Designing a minibinder against a bacterial DUF2442 domain-containing protein

Target sequence: MTKAVAATANDDFSLDLKFDDGSVRRFYMTPYLEHGIFTELKDINFFKKVKVAFGTVQWPNEQNISPETLYLESVVISESSFA

Starting binder sequence: EEELEELEKLLSSATRVRFRVEGVSVIVARPEPNIFSVRLKHGDQLVEVYVLVPAENREEDALRYIEYLVEELKRRSQ

Modelled complex:
């Protein structure tokens, strides 16, 4: 199970994530904003309160995403435009 | 202690499933098709989370994460 170690929320409801395998990825939350307690994340200020907990991301009302989903459904962010 | 079959039964119904794994008490519910409510207790430690699991193998993904949480609570009680 690959775990998140850092997270940054973006204004477009995506997360830039660093995982313990060294990869940097972006996860798009938009498809999930209509699901139960996760509807609270539609408030960008609430969305930006995300933190890393329990190997994944967590919001103030205990919303978590499974680490496997966070990893497998995120996309690798390339830094190659400068190299 | 509890098998994947008990979690699958929960996923097919709105029933809470209560079980113990290695001294950790676990209550799992599925308030939404893609959301698991998980409550874990180990000694004085209590963890409550709402887990989004939108992958095809939602039961297996949820079970694997619950196992991780159990190990984490055991580790933190050291």
């Amino acid at each position: 199970m690959t775990k998140a170690v850092a997270a940054t929320a973006n204004d477009d409801f995506s997360l830039d994530l660093k995982f313990d395998d060294g990869s940097v990825r972006r996860f798009y939350m938009t498809p999930y904003l209509e699901h139960g307690i996760f509807t609270e994340l539609k408030d960008i200020n609430f969305f930006k309160k995300v933190k890393v907990a329990f190997g994944t991301v967590q919001w103030p009302n205990e919303q978590n995403i499974s680490p496997e989903t966070l990893y497998l459904e995120s996309v690798v962010i390339s830094e190659s435009s400068f190299a | 202690e509890e098998e994947l079959e008990e979690l699958e039964k929960l996923l097919s119904s709105a029933t809470r499933v209560r079980f113990r794994v290695e001294g950790v008490s676990v209550i799992v519910a599925r308030p939404e098709p893609n959301i698991f409510s998980v409550r874990l207790k180990h000694g004085d430690q209590l963890v409550e989370v709402y887990v989004l699991v939108p992958a095809e193998n939602r039961e297996e993904d949820a079970l694997r994460y619950i196992e991780y949480l159990v190990e984490e609570l055991k580790r933190r009680s050291q």

Every structure and every effect on binding described here comes from computation, not experiment.

What happens when the binder takes L52Y and Y68T? The mutant is predicted to bind more weakly. Y52 reaches target H35 but loses leucine's contact with target I65 and its backbone hydrogen bond to target S66. T68 gives up tyrosine's packing against target K3, F54 and G55, and only grazes M1. Either loss could be responsible.

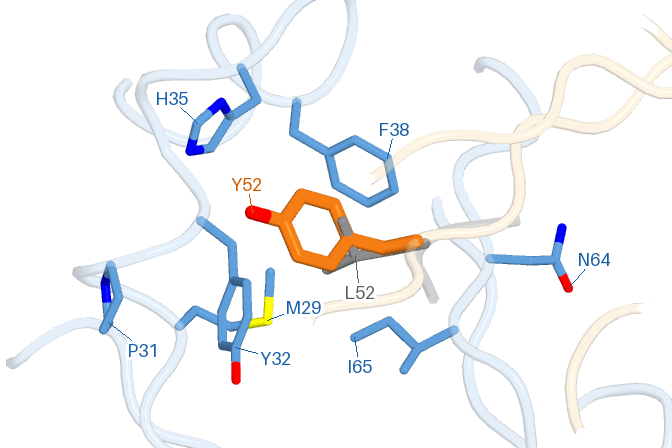
Binder L52Y near target Y32, H35, F38 and I65, with the old side chain gray, the new one orange and target residues blue. Here and below, any dashes link polar atoms that lie close in one sampled model; only those that persist from model to model count as bonds in the text.

How do D61N and R64E affect the binder? They are predicted to diminish binding. N61 drops a hydrogen bond to target S66. Position 64 trades a salt bridge with target E68 for a negative charge beside that glutamate, so repulsion probably contributes.

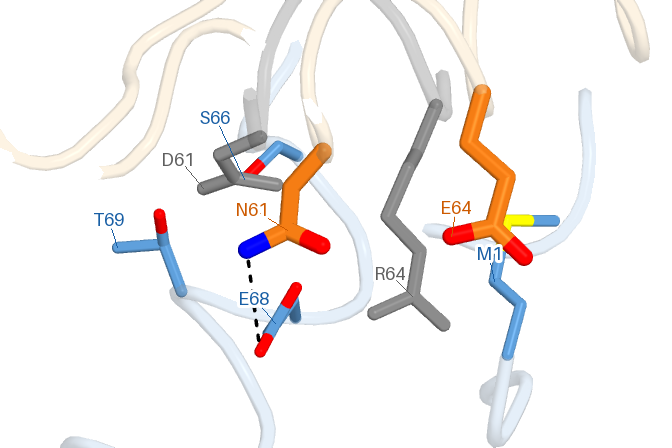
Binder D61N and R64E near target S66 and E68.

What about L52A with E72Q? This mutant underperforms in silico. Alanine keeps the backbone hydrogen bonds to target N64 and S66 but no longer reaches target I65, while Q72 all but leaves target F54. Thinner packing is a plausible cause.

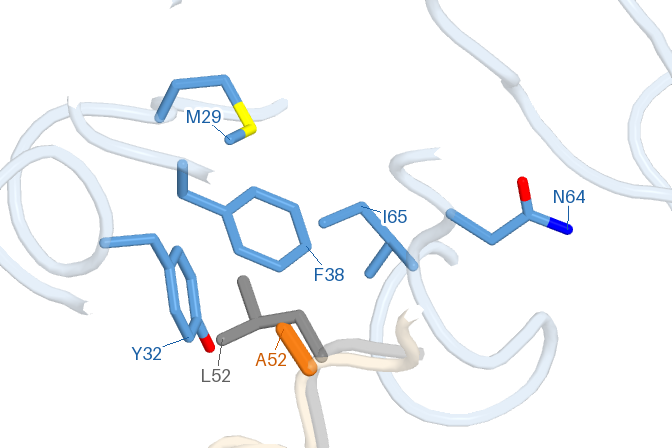
Binder L52A near target Y32, F38 and I65.

Do A55K and Y68W change the picture? Predicted binding stays about the same, and the parent sequence is kept. K55 forms a salt bridge with target E73, but W68 loses touch with target G55, and binder L52 and Y65 lose hydrogen bonds to target S66 and N64, respectively. Gains and losses may cancel.

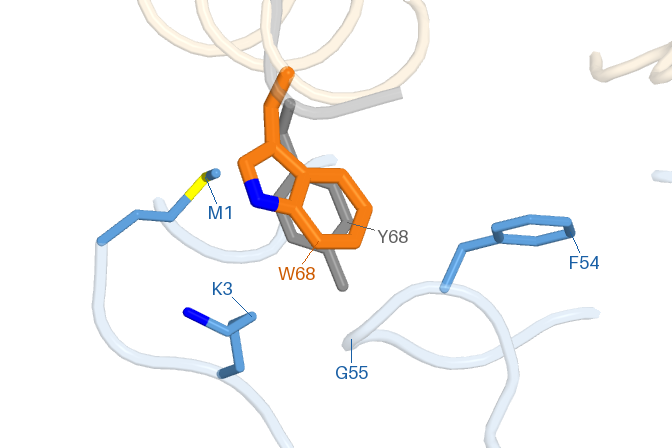
Binder Y68W near target M1, K3, F54 and G55.

How does the pair V47Y and R76L fare? The calculation disfavors it. Tyrosine lies against target F54 as valine does, gaining no new partner, while the shorter L76 hardly reaches that ring. Binder Y50 also loses its packing against target E62.

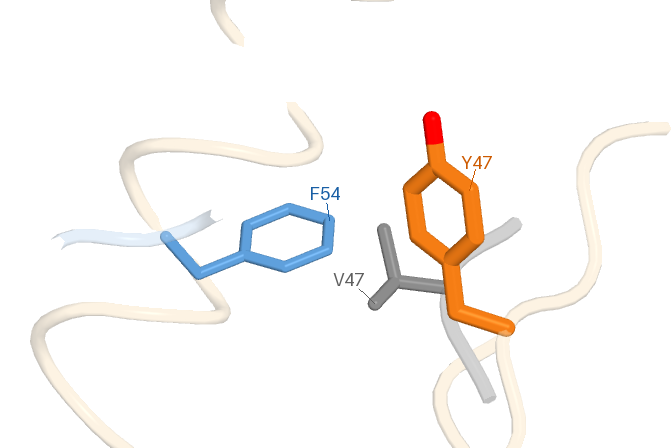
Binder V47Y beside target F54.

What follows from P54S and Y65F? Together they are predicted to boost binding, and this mutant becomes the parent sequence. In a binder loop, S54 gives up proline's contact with target Y32 but adds a backbone hydrogen bond to target T69. On the binder's second helix, F65 sheds tyrosine's hydrogen bonds to target F54 and N64 and packs against F54, T56 and P67. A freer loop backbone, a nonpolar ring on this patch, or both may help.

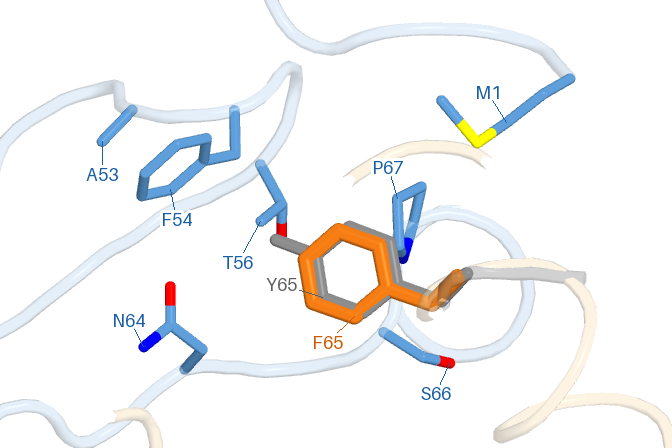
Binder Y65F near target F54, T56, N64 and P67.

What is the effect of E32T and F65M? Weaker binding is predicted. T32 loses what is only a faint contact with target G36. M65 keeps target P67 but loses F54 and T56, suggesting that a flexible chain covers this patch less well than a ring.

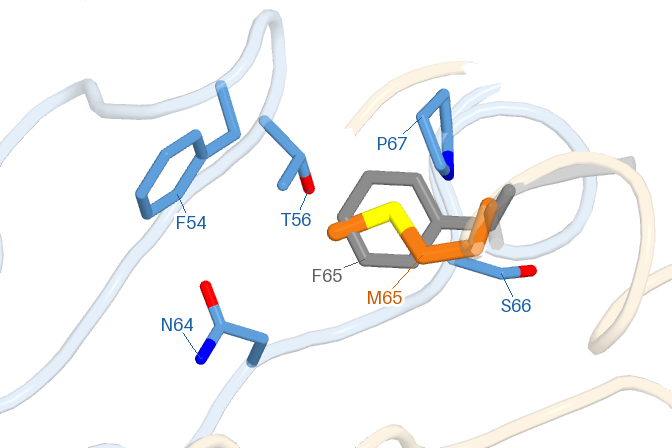
Binder F65M near target F54, T56 and P67.

And R64N with F65L? The mutant is predicted to bind far more weakly. N64 of the binder rests against target M1 and cannot make arginine's salt bridge to target E68. L65 holds on to target F54 but not T56 or P67, so charge pairing and packing suffer together.

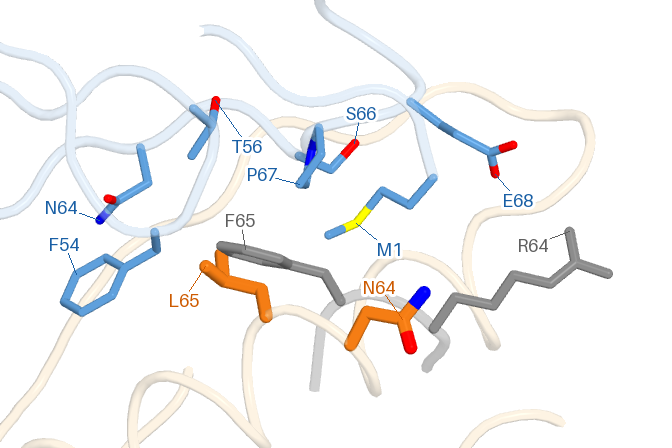
Binder F65L and R64N near target M1, F54, T56, P67 and E68.

Where do V53L and S54K lead? They underperform in silico. Leucine, like valine, only brushes target S66 and T69. K54 keeps the backbone hydrogen bond to T69 but shifts its packing to target E73, without forming a salt bridge. These modest changes do not clearly explain the result.

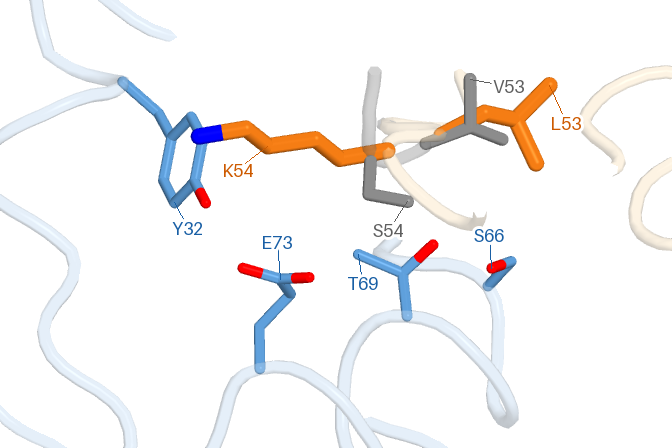
Binder S54K and V53L near target S66, T69 and E73.

How does the calculation treat V47I and D61K? It favors them, and both join the parent sequence. I47 still sits against target F54, with a slightly larger nonpolar side chain. Binder D61 makes hydrogen bonds to target S66 and T69 but lies near the like charge of target E68. K61 gives up those bonds and packs against E68, so relief of repulsion may contribute. Binder S54 also gains packing and a hydrogen bond with target Y32.

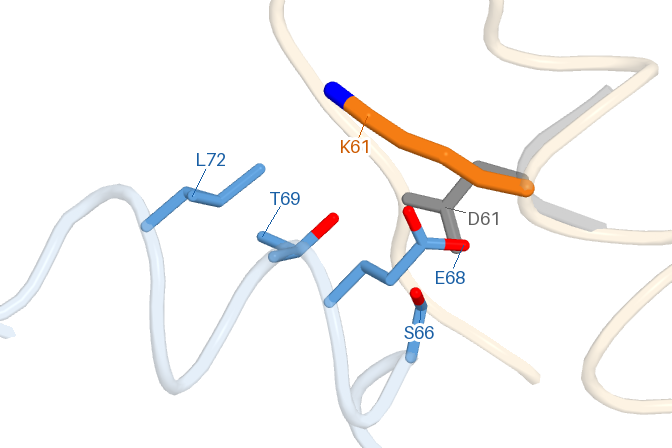
Binder D61K near target S66, E68 and T69.

What comes of Y50W and A55F? The pair is predicted to diminish binding. W50 keeps tyrosine's packing against target I37 and E62 and its backbone bonds to target E62 and N64, and F55 remains at the fringe of target E73. The contacts leave the decline unexplained.

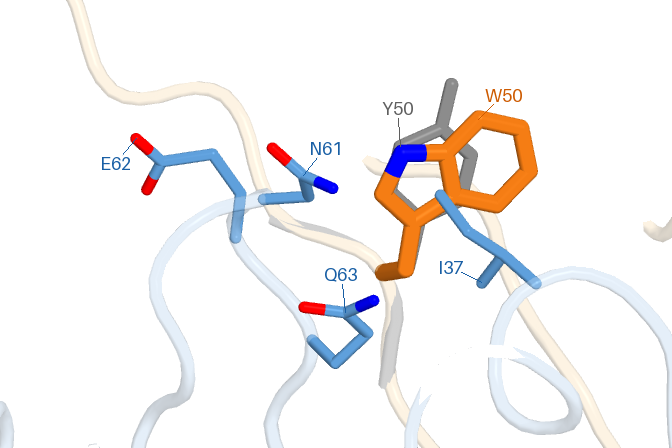
Binder Y50W near target I37 and E62.

How does a binder carrying I35K and I47M perform? It is strongly disfavored by the calculation. K35 still touches target F38 but replaces packing against target H35 with a hydrogen bond to its backbone, and binder E32 loses a hydrogen bond to target G36. M47 stays against target F54. Placing a charge on an aromatic patch may be costly, though the methionine could share the blame.

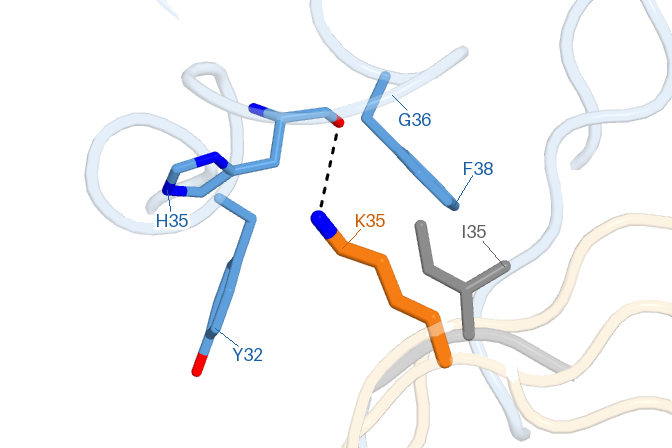
Binder I35K near target H35, G36 and F38.

What do E32P and F65L do? They are predicted to diminish binding sharply, and no reliable bound arrangement emerges. In the parent sequence, binder E32 touches target H35 and bonds to the backbone of G36, while binder F65 covers target F54, T56 and P67. Proline may distort the loop and leucine may cover less, but the new contacts cannot be read.

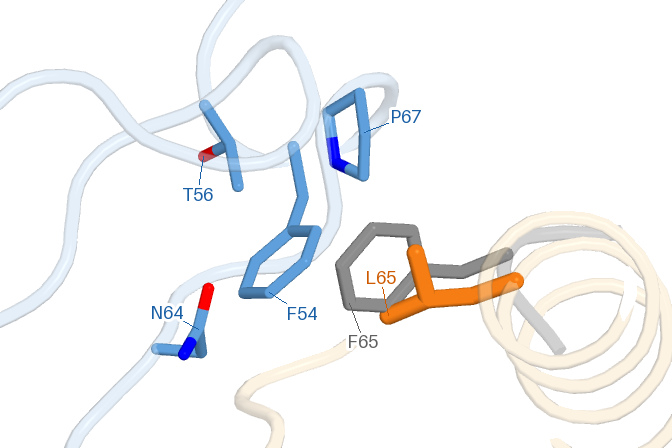
Binder F65L near target F54, T56 and P67.

What is predicted for V51P with R76M? Binding is expected to be much weaker, with the binder's placement left uncertain. Binder V51 rests on target S66, between Y50 and L52, which pair with the target's backbone. Proline lacks a backbone NH and could disrupt this strand. Binder R76 has only marginal contact with target F54 to lose.

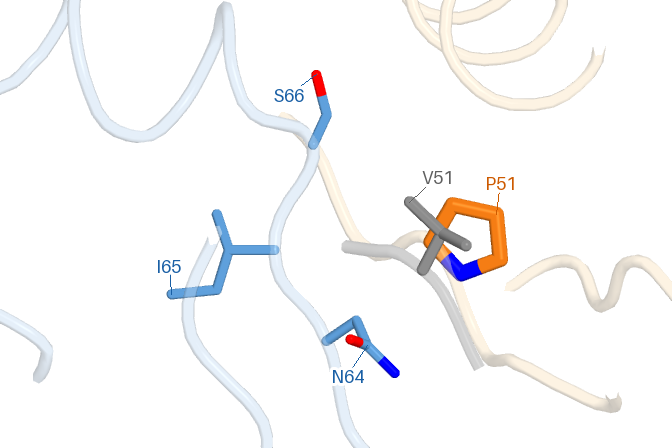
Binder V51P, laid onto the earlier design's pose, near target N64, I65 and S66.

How do R16E and E48S compare with the parent sequence? The mutant outperforms it in silico and takes its place. Position 16 makes no lasting target contact with either residue. E48 scarcely meets target E62, whereas S48 forms a hydrogen bond to it. A neutral donor plausibly suits that glutamate better than another acid, though an indirect effect of R16E is possible.

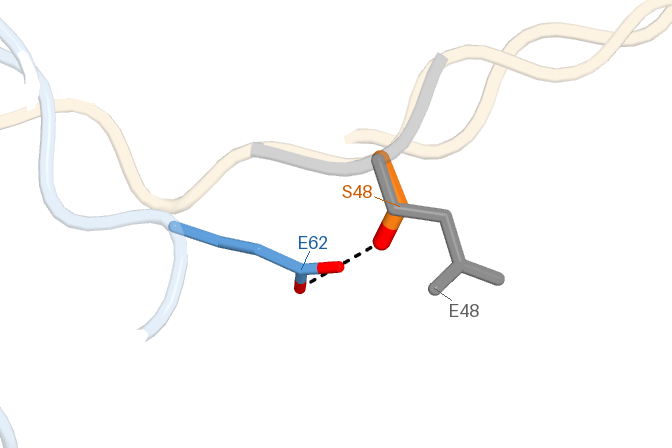
Binder E48S beside target E62.

What results from N34I and R64N? A large drop in binding is predicted. I34 adds target Y32 to asparagine's contact with target H35, and binder E32 shifts from target G36 toward H35. At position 64, packing and a salt bridge with target E68 shrink to a hydrogen bond, which may account for part of the drop.

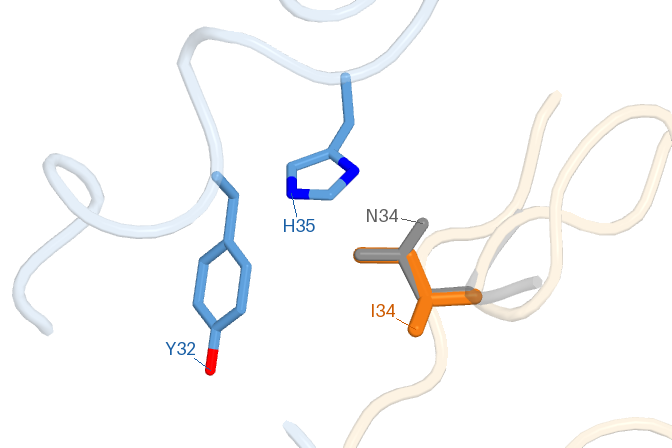
Binder N34I near target Y32 and H35.

And N34I paired with I27V? This mutant also underperforms by a wide margin in silico. Position 27 has no stable target contact before or after. I34 again touches target Y32 and H35, with the same shift of binder E32. N34I is the shared suspect, but it is never tested alone, and its added contact does not explain the loss.

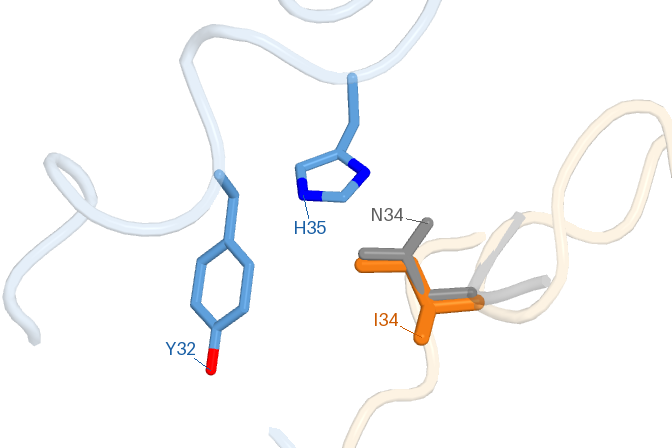
Binder N34I beside target Y32 and H35.

The best design overall carries R16E, V47I, E48S, P54S, D61K and Y65F. It has a confidently modelled interface and is predicted to bind far more tightly than the starting binder.

Final binder sequence: EEELEELEKLLSSATEVRFRVEGVSVIVARPEPNIFSVRLKHGDQLISVYVLVSAENREEKALRFIEYLVEELKRRSQ

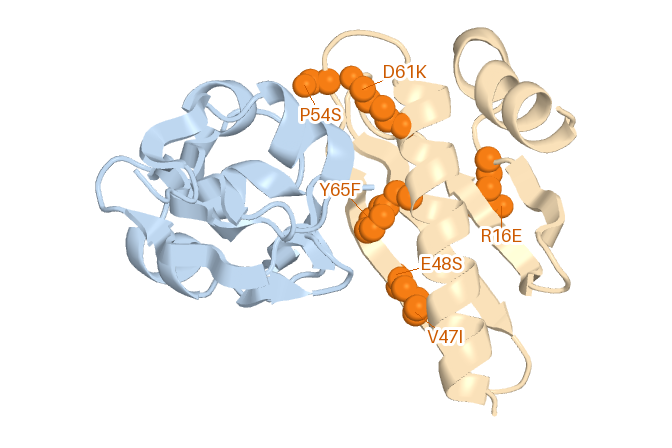
The final complex, with the target pale blue, the binder pale orange and side chains that differ from the start as orange spheres.

The predictions favor a binder whose strand pairs, through Y50 and L52, with the backbone of target E62, N64 and S66. Nonpolar side chains flank that pairing: binder I35 and L52 meet the aromatic patch around target F38, while binder I47, V49, F65, Y68 and L69 gather around target F54. At position 65, phenylalanine is the favored choice, also covering target T56 and P67. The acidic parts of the target appear to suit positive or neutral polar partners: binder K61 and R64 beside target E68, S48 at target E62, and S54 near target Y32, T69 and E73.

Because substitutions come in pairs, the cautions are inferences. The predictions argue against acids near target E62 and E68, losing the binder's R64 salt bridge, proline at 32 or 51, lysine at 35, isoleucine at 34, aliphatic replacements for F65, and alanine or tyrosine in place of L52.